Fitting a minibinder to a KilA-N domain protein

A protein surface that mixes oily and charged side chains asks two things of a binder: cover the oily parts without crowding them, and meet the charges without stranding any away from water. The largely helical site here poses that problem. It belongs to a KilA-N DNA-binding domain-containing protein from a Bacteroidales bacterium, and the binder is a 72-residue, three-helix minibinder. Every structure and binding effect described here is a computational prediction, not a measurement.

Target: MKYFTLIQRVKRVTFEIRIMEMEGDISLFLAIEKMMQESLFMHQGKLVVKDVDLAAIYGVKVTDLRTKIRENISRFPSDFMIETCKGEYALTEPGILMLGGLLRSERARRVHMQFIEYFVHLLHDNGMSVFDLIKTVKNEL

Starting binder: SEIQALVRLASFYRKEGDYEKLYPAVKELASVLKKRISEGNYNEEDKQLLDELTELLPMLFDKIEEEEEENQ

Predicted starting complex, target first:
């Protein structure tokens, strides 16, 4: 009896820890959503985000971001990136995803994963309401 | 908006059957609604939706536990 209770408490604590970690990822996803809504703009017929805004979300210096891009410039063809001013860049969706693959910190890994989630969810344009979500989940449980 | 983004995220996790990720997405959606209600920026439907989202959390937790037991 005590042994089962201890196992159940360990499972509960493990669950709470996993949930706390996922809450951080969801907050980052929402920060990306807000940044994209505020910072996405049309330039030379492409939807792009400026390197300064990307540096902010990744938590890196923009100069370091620009250096990383220049060191890997062959990975950024014209569909991925536009040079807006000398040494300043704006990245499209594929450019943003390429950039995330070049950054090595734990924050960069988490941000990169959330950009992937963000762009994947743009493909799911269903117009679903909170009410629709609740009804669907309840029916499946 | 923040609500629309969370609904899309939750809908995706629901379609994938990923209840461990659906739970915190639903929890955050409830938290956003609760904040709007506390700020007075709400209608009567928002209160009903919050109650229903809150009811989902224990159901999702039970489902996660069922799946963990099946995997043992």
């Amino acid at each position: 009896m005590k042994y089962f209770t201890l196992i159940q408490r360990v499972k509960r604590v493990t669950f709470e820890i996993r949930i706390m970690e996922m809450e951080g990822d969801i907050s980052l996803f929402l920060a990306i959503e807000k940044m994209m809504q505020e910072s996405l703009f049309m330039h030379q017929g492409k939807l792009v985000v400026k390197d300064v805004d990307l540096a902010a979300i990744y938590g890196v210096k923009v100069t370091d971001l620009r250096t990383k891009i220049r060191e890997n410039i062959s990975r950024f063809p014209s569909d991925f990136m536009i040079e807006t001013c000398k040494g300043e860049y704006a990245l499209t969706e594929p450019g943003i995803l390429m950039l995330g693959g070049l950054l090595r910190s734990e924050r960069a890994r988490r941000v990169h994963m959330q950009f992937i989630e963000y762009f994947v969810h743009l493909l799911h344009d269903n117009g679903m309401s909170v009410f629709d979500l609740i009804k669907t989940v309840k029916n499946e449980l | 908006s923040e609500i629309q983004a969370l609904v899309r995220l939750a809908s995706f996790y629901r379609k994938e059957g990923d209840y461990e990720k659906l739970y915190p997405a639903v929890k955050e959606l409830a938290s956003v609604l609760k904040k709007r209600i506390s700020e007075g920026n709400y209608n009567e439907e928002d209160k009903q939706l919050l109650d229903e989202l809150t009811e989902l959390l224990p159901m999702l937790f039970d489902k996660i536990e069922e799946e963990e037991e099946e995997n043992q």

Binder helix 1 runs past target L30, H121 and M128, helix 2 lies against target I19, M22 and I26, and helix 3 reaches target I134, L141 and F15. All substitutions are in the binder. Each mutant is made from the current lead, the best design so far, and compared with it.

Mutant 1. Is F61E predicted to bind more strongly than the starting design, or more weakly? Result: more weakly. Binder F61, on helix 3, rests against target R12 and F15. With glutamate there, the mutant has no reliable pose. An acid could in principle pair with the arginine, but it is probably a poor replacement for a ring lying against a phenylalanine.

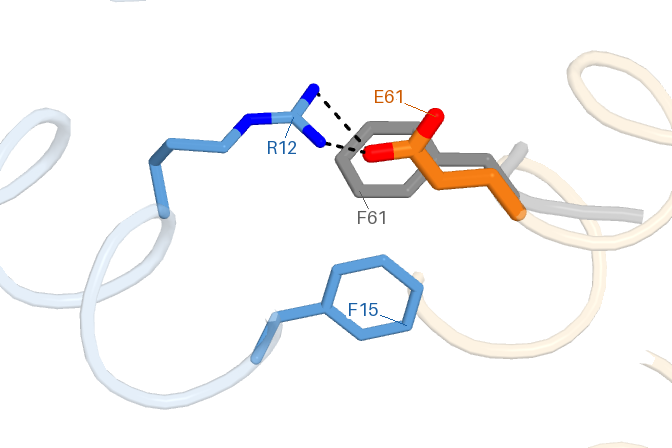
F61E beside target R12 and F15, with the old side chain in gray, the new one in orange and target residues in blue. Throughout, dashed lines are the polar contacts of just the one model drawn; the text counts only contacts that most of the models share.

Mutant 2. What is the expected binding outcome of A5Y+L53M? Result: likely much impaired. Binder A5, on helix 1, sits against target E33, while L53, on helix 3, touches target V130 and I134. The mutant cannot be placed with confidence. Tyrosine may be too large for the alanine's space, but the methionine could share the blame.

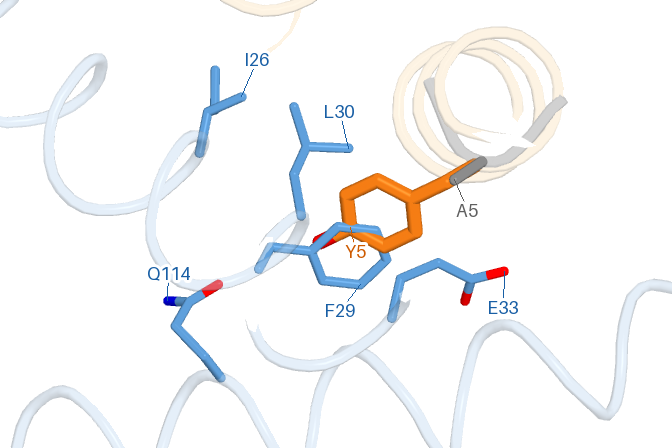
A5Y, with the mutant laid onto the earlier design's pose, near target F29, L30 and E33.

Mutant 3. Does S11D+K27R favour predicted binding or disfavour it? Result: it favours it. On helix 1, binder S11 only grazes target M128 and L133, whereas D11 settles against M128. On helix 2, K27 forms a salt bridge with target E23, and R27 bridges both E16 and E23, plausibly because arginine's broad charged tip can serve two acids. Binder R8 also gains a bridge to target E33. Neither substitution can be credited alone, and both carry forward in the new lead.

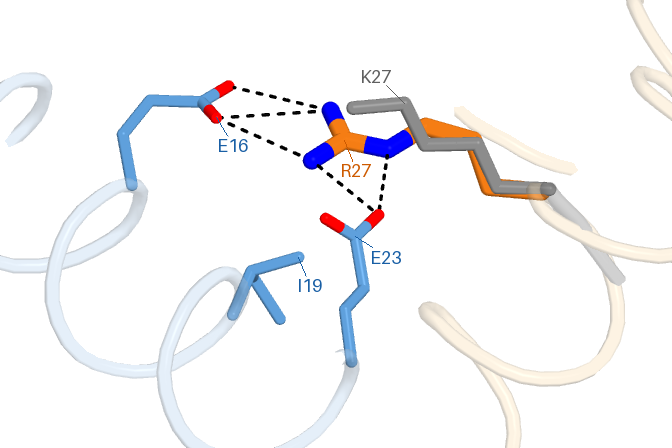
K27R with target E16, I19 and E23.

Mutant 4. Does A5R+F61E loosen the predicted hold on the target? Result: yes, greatly. Binder residue 5 leaves target E33 and, as arginine, pairs with target E93 in a changed pose. E61 keeps no steady contact where phenylalanine touched target R12 and F15. Binder F12 also loses target V120 and H124, and binder P24 loses target I19. One new salt bridge apparently cannot make up for so much lost packing.

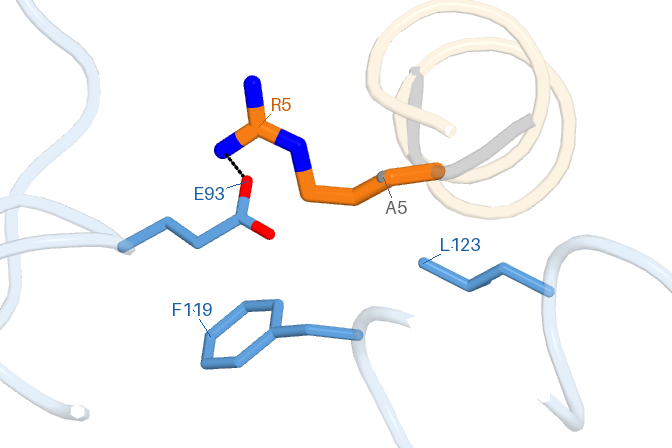
A5R, with the old binder laid onto the new pose, near target E93, F119 and L123.

Mutant 5. Is R8Y+A25D expected to be a stronger binder than the current lead, or a weaker one? Result: a far weaker one. Binder R8, on helix 1, bridges target E33 and D125, and A25, on helix 2, lightly brushes target I26. No dependable pose emerges for the mutant. Removing a charge partner for two acids could hurt, as could putting an aspartate beside an oily side chain.

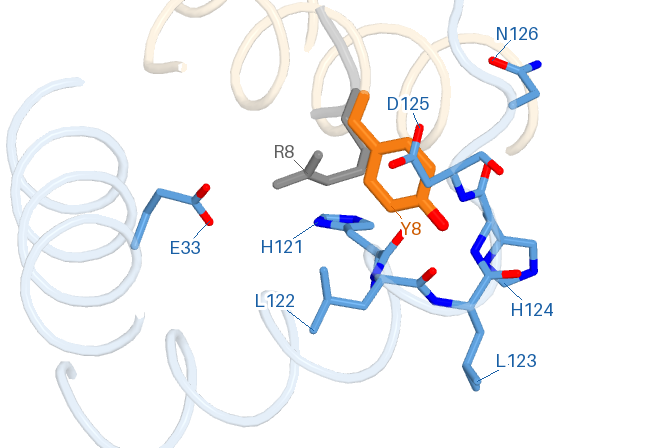
R8Y, with the mutant laid onto the earlier design's pose, near target E33, H121 and D125.

Mutant 6. How is L53A+E55R expected to affect binding? Result: likely comparable to the current lead, which stays. Both substitutions are on helix 3. Binder L53 covers target V130 and I134, but alanine only just reaches I134. E55 bridges target K138, while arginine finds no lasting partner. Binder Y19 also loses target L141. New contacts may compensate: binder V7 meets target L133, binder L49 meets target I134, and binder E65 pairs with target K11.

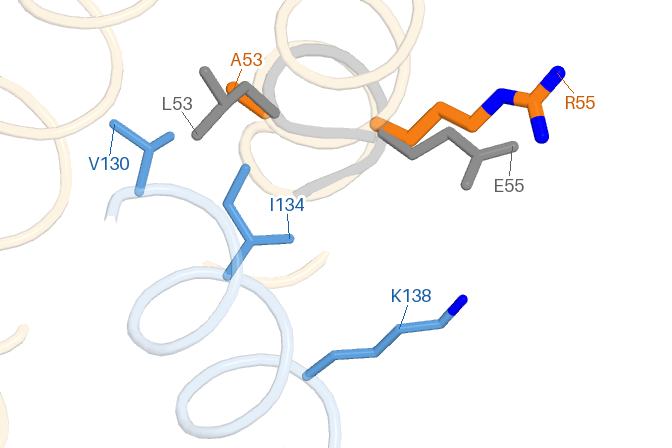
L53A+E55R with target V130, I134 and K138.

Mutant 7. Does R8Y on its own help or hinder predicted binding? Result: it hinders it. The binder gives up its bridges to target E33 and D125, and the tyrosine instead lies against target H121 and hydrogen-bonds to its backbone. Nearby, binder L9 loses target H121, and binder F12 loses target V120 and H124. A neutral ring seems to suit this acidic spot less well than arginine. The larger drop in mutant 5 suggests that A25D adds a cost there.

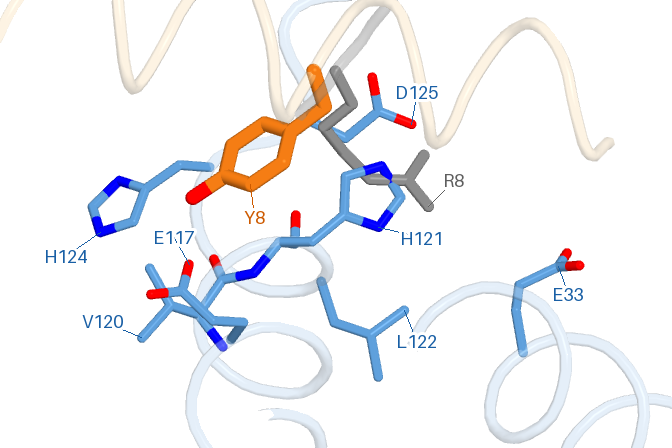
R8Y with target E33, H121, H124 and D125.

Mutant 8. Does P24A weaken the modelled grip on the target? Result: no, the grip becomes firmer. Binder P24, on helix 2, touches target I19, M22 and I26, while alanine touches only M22. Other contacts fade too, including the bridge from binder R8 to target D125, and binder E28 now sits near the like-charged target E23. The contacts do not explain the gain. Alanine may simply make a better helix, since it restores the backbone NH that proline lacks. P24A joins the lead.

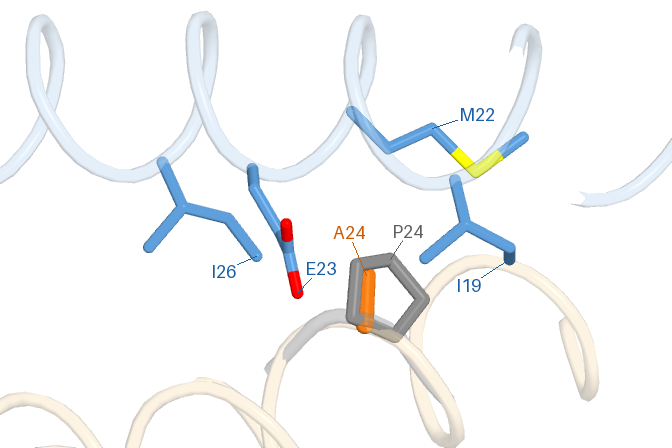
P24A with target I19, M22, E23 and I26.

Mutant 9. Is R27L+L56F predicted to bind more tightly than the current lead, or less? Result: much less tightly. Binder R27 bridges target E16 and E23 and leans on I19, but leucine merely touches E23. On helix 3, F56 meets the same target residues as L56: I134, V137 and K138. Around it the packing shifts, with binder E52 moving from target I134 to F131, binder E55 losing target K138, and binder L29 losing target V130. The missing charge and the bulkier ring are both plausible causes.

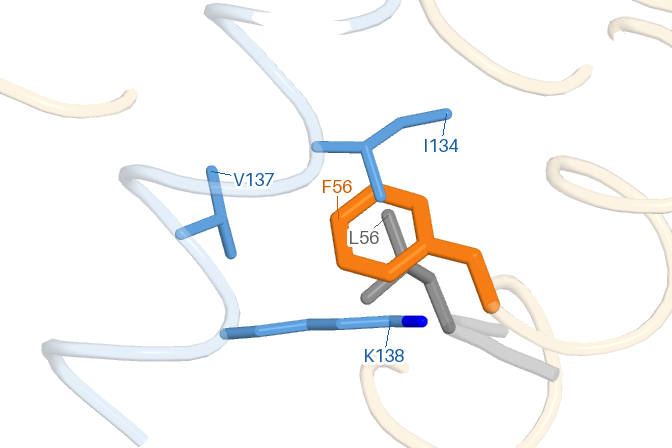
L56F with target I134, V137 and K138.

Mutant 10. What binding outcome is expected for E20K+A24V? Result: likely much impaired. On helix 2, lysine turns the salt bridge between binder E20 and target R18 into a meeting of two positive charges. V24 extends the alanine's contact with target M22 to I19, E23 and I26, while binder K21 loses target M22. Repulsion and crowding are both possible, and this pair cannot separate them.

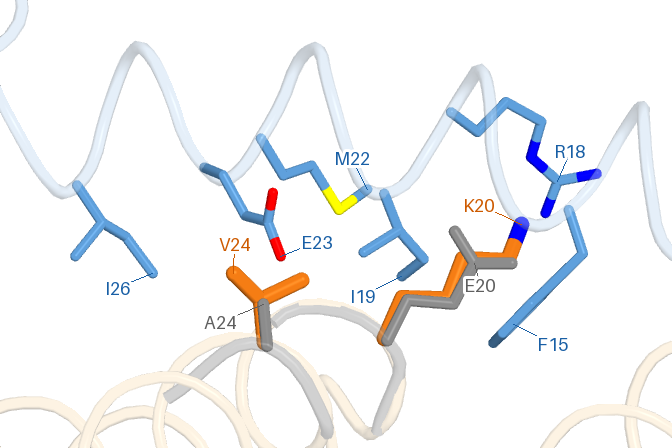
E20K+A24V with target R18, I19, M22, E23 and I26.

Mutant 11. Is Y23L favourable or unfavourable for predicted binding? Result: strongly unfavourable. Tyrosine and leucine at this helix 2 position both contact target F15 and I19. Elsewhere, binder F61 loses target R12 and binder R8 regains target D125. These changes hardly account for so large a drop, though a flat aromatic ring may cover this patch in a way that leucine cannot.

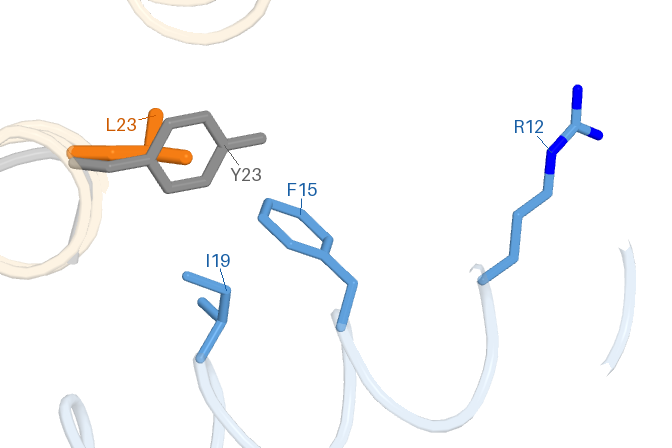
Y23L with target R12, F15 and I19.

Mutant 12. Does A5H reduce the predicted hold on the target? Result: yes, the hold is reduced. In the current lead, binder A5 only skims target L30 and E33. Histidine presses against both and hydrogen-bonds to E33, so the added contacts bring no benefit. All three larger residues tried here appear in poorer designs, which suggests that the position suits a small side chain, although only histidine is tested alone.

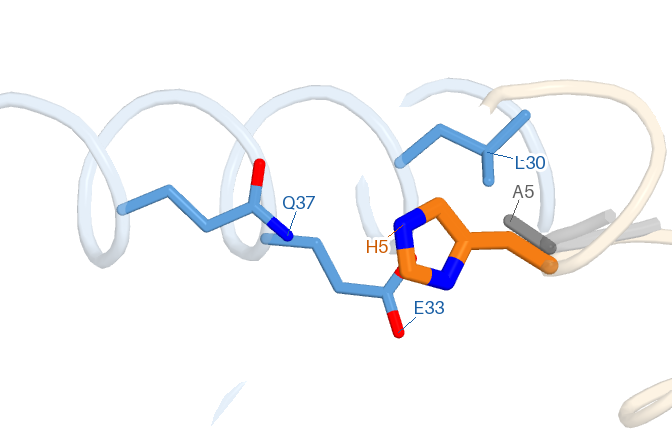
A5H with target L30, E33 and Q37.

Mutant 13. Is A24V alone expected to make a stronger binder or a weaker one? Result: a far weaker one. Valine again reaches target I19, M22, E23 and I26, where alanine meets only M22, and binder R27 loses its bridge to target E16. Valine branches close to the backbone and, like proline, is less suited to a helix than alanine. It may also wedge the surfaces apart. A24V could account for mutant 10 by itself, leaving the effect of E20K unknown.

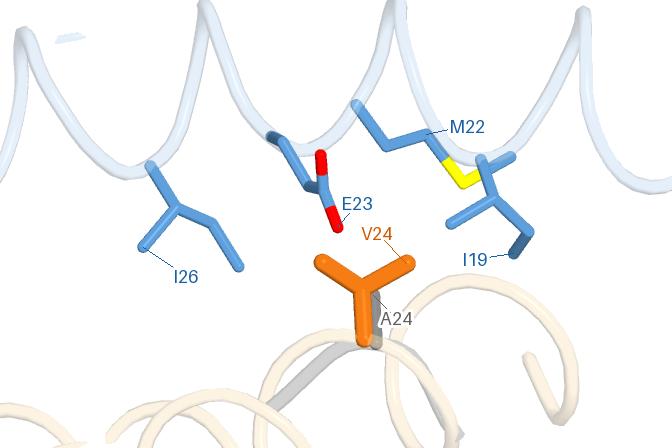
A24V with target I19, M22, E23 and I26.

Mutant 14. What is the binding forecast for E28D+L29V? Result: likely much impaired. Both substitutions shorten side chains on helix 2. Binder residue 28 remains an acid near target E23, and residue 29 still touches target V130. Binder A24 loses target M22, while binder V7 gains target L133. The contacts say little about the size of the loss, but aspartate and valine both favour helices less than the residues they replace.

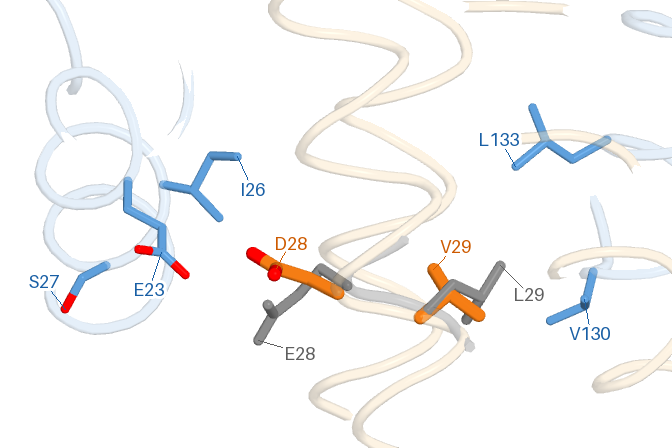
E28D+L29V with target E23, I26, S27 and V130.

Mutant 15. Does F12I+E28Y favour or disfavour modelled binding? Result: it favours it. On helix 1, binder F12 touches target H121 and L123, while isoleucine touches H121 and H124. On helix 2, Y28 removes the like-charge pairing with target E23 and lies across E23, I26, S27 and L30. Binder L9 also gains target I26, and binder D11 hydrogen-bonds to target N126. Trading repulsion for packing is an appealing explanation, but neither substitution is tested alone. Both enter the lead.

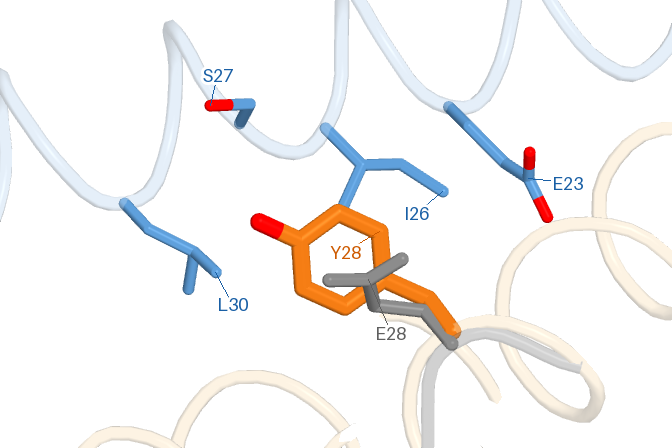
E28Y with target E23, I26, S27 and L30.

Mutant 16. Does K15Q+L60E loosen the predicted grip? Result: yes, greatly. Binder K15, on helix 1, rests on target H124, and L60, on helix 3, rests on target L141. The mutant has no trustworthy pose. Putting a charge into a leucine-to-leucine contact is probably costly, though the glutamine may contribute as well.

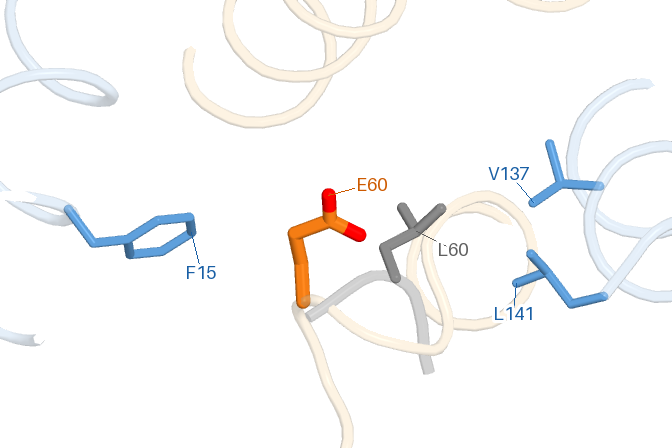
L60E, with the mutant laid onto the earlier design's pose, near target F15, V137 and L141.

The best design overall is mutant 15, which carries S11D+F12I+P24A+K27R+E28Y. It is predicted to bind far better than the starting design, with a confidently modelled interface.

Final binder: SEIQALVRLADIYRKEGDYEKLYAAVRYLASVLKKRISEGNYNEEDKQLLDELTELLPMLFDKIEEEEEENQ

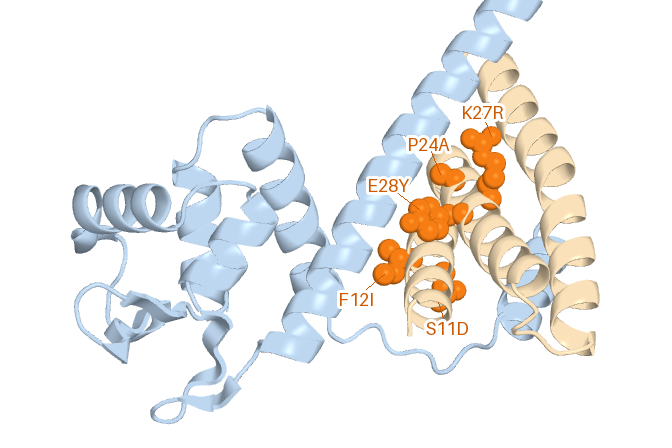
The final complex, with the target in pale blue, the binder in pale orange and side chains that differ from the start as orange spheres.

So what does this target want? The predictions favour nonpolar cover on its oily patches. Binder Y23, F61 and I64 surround target F15, and single substitutions support keeping the first two aromatic. Binder leucines 29, 49, 53, 56 and 60 line the target stretch from V130 to L141, although L53A is tolerated alongside E55R. The best design also lays Y28 over target I26 and L30, with D11 and I12 beside target H124, all three supported only by paired substitutions.

Around that packing, the predictions favour complementary charges: binder R8 facing target E33, and binder R27 facing target E16 and E23. The final model also pairs binder R14 with target E140, and binder E20 and E68 with target R18.

They favour alanine at binder positions 5 and 24, where larger residues touch more of the target yet fare worse. Beyond bulk at those two spots, the things to avoid are glutamate at 61, tyrosine at 8 and leucine at 23. With less certainty, the predictions also argue against acids at 25 and 60 and against shortening residues 28 and 29 together.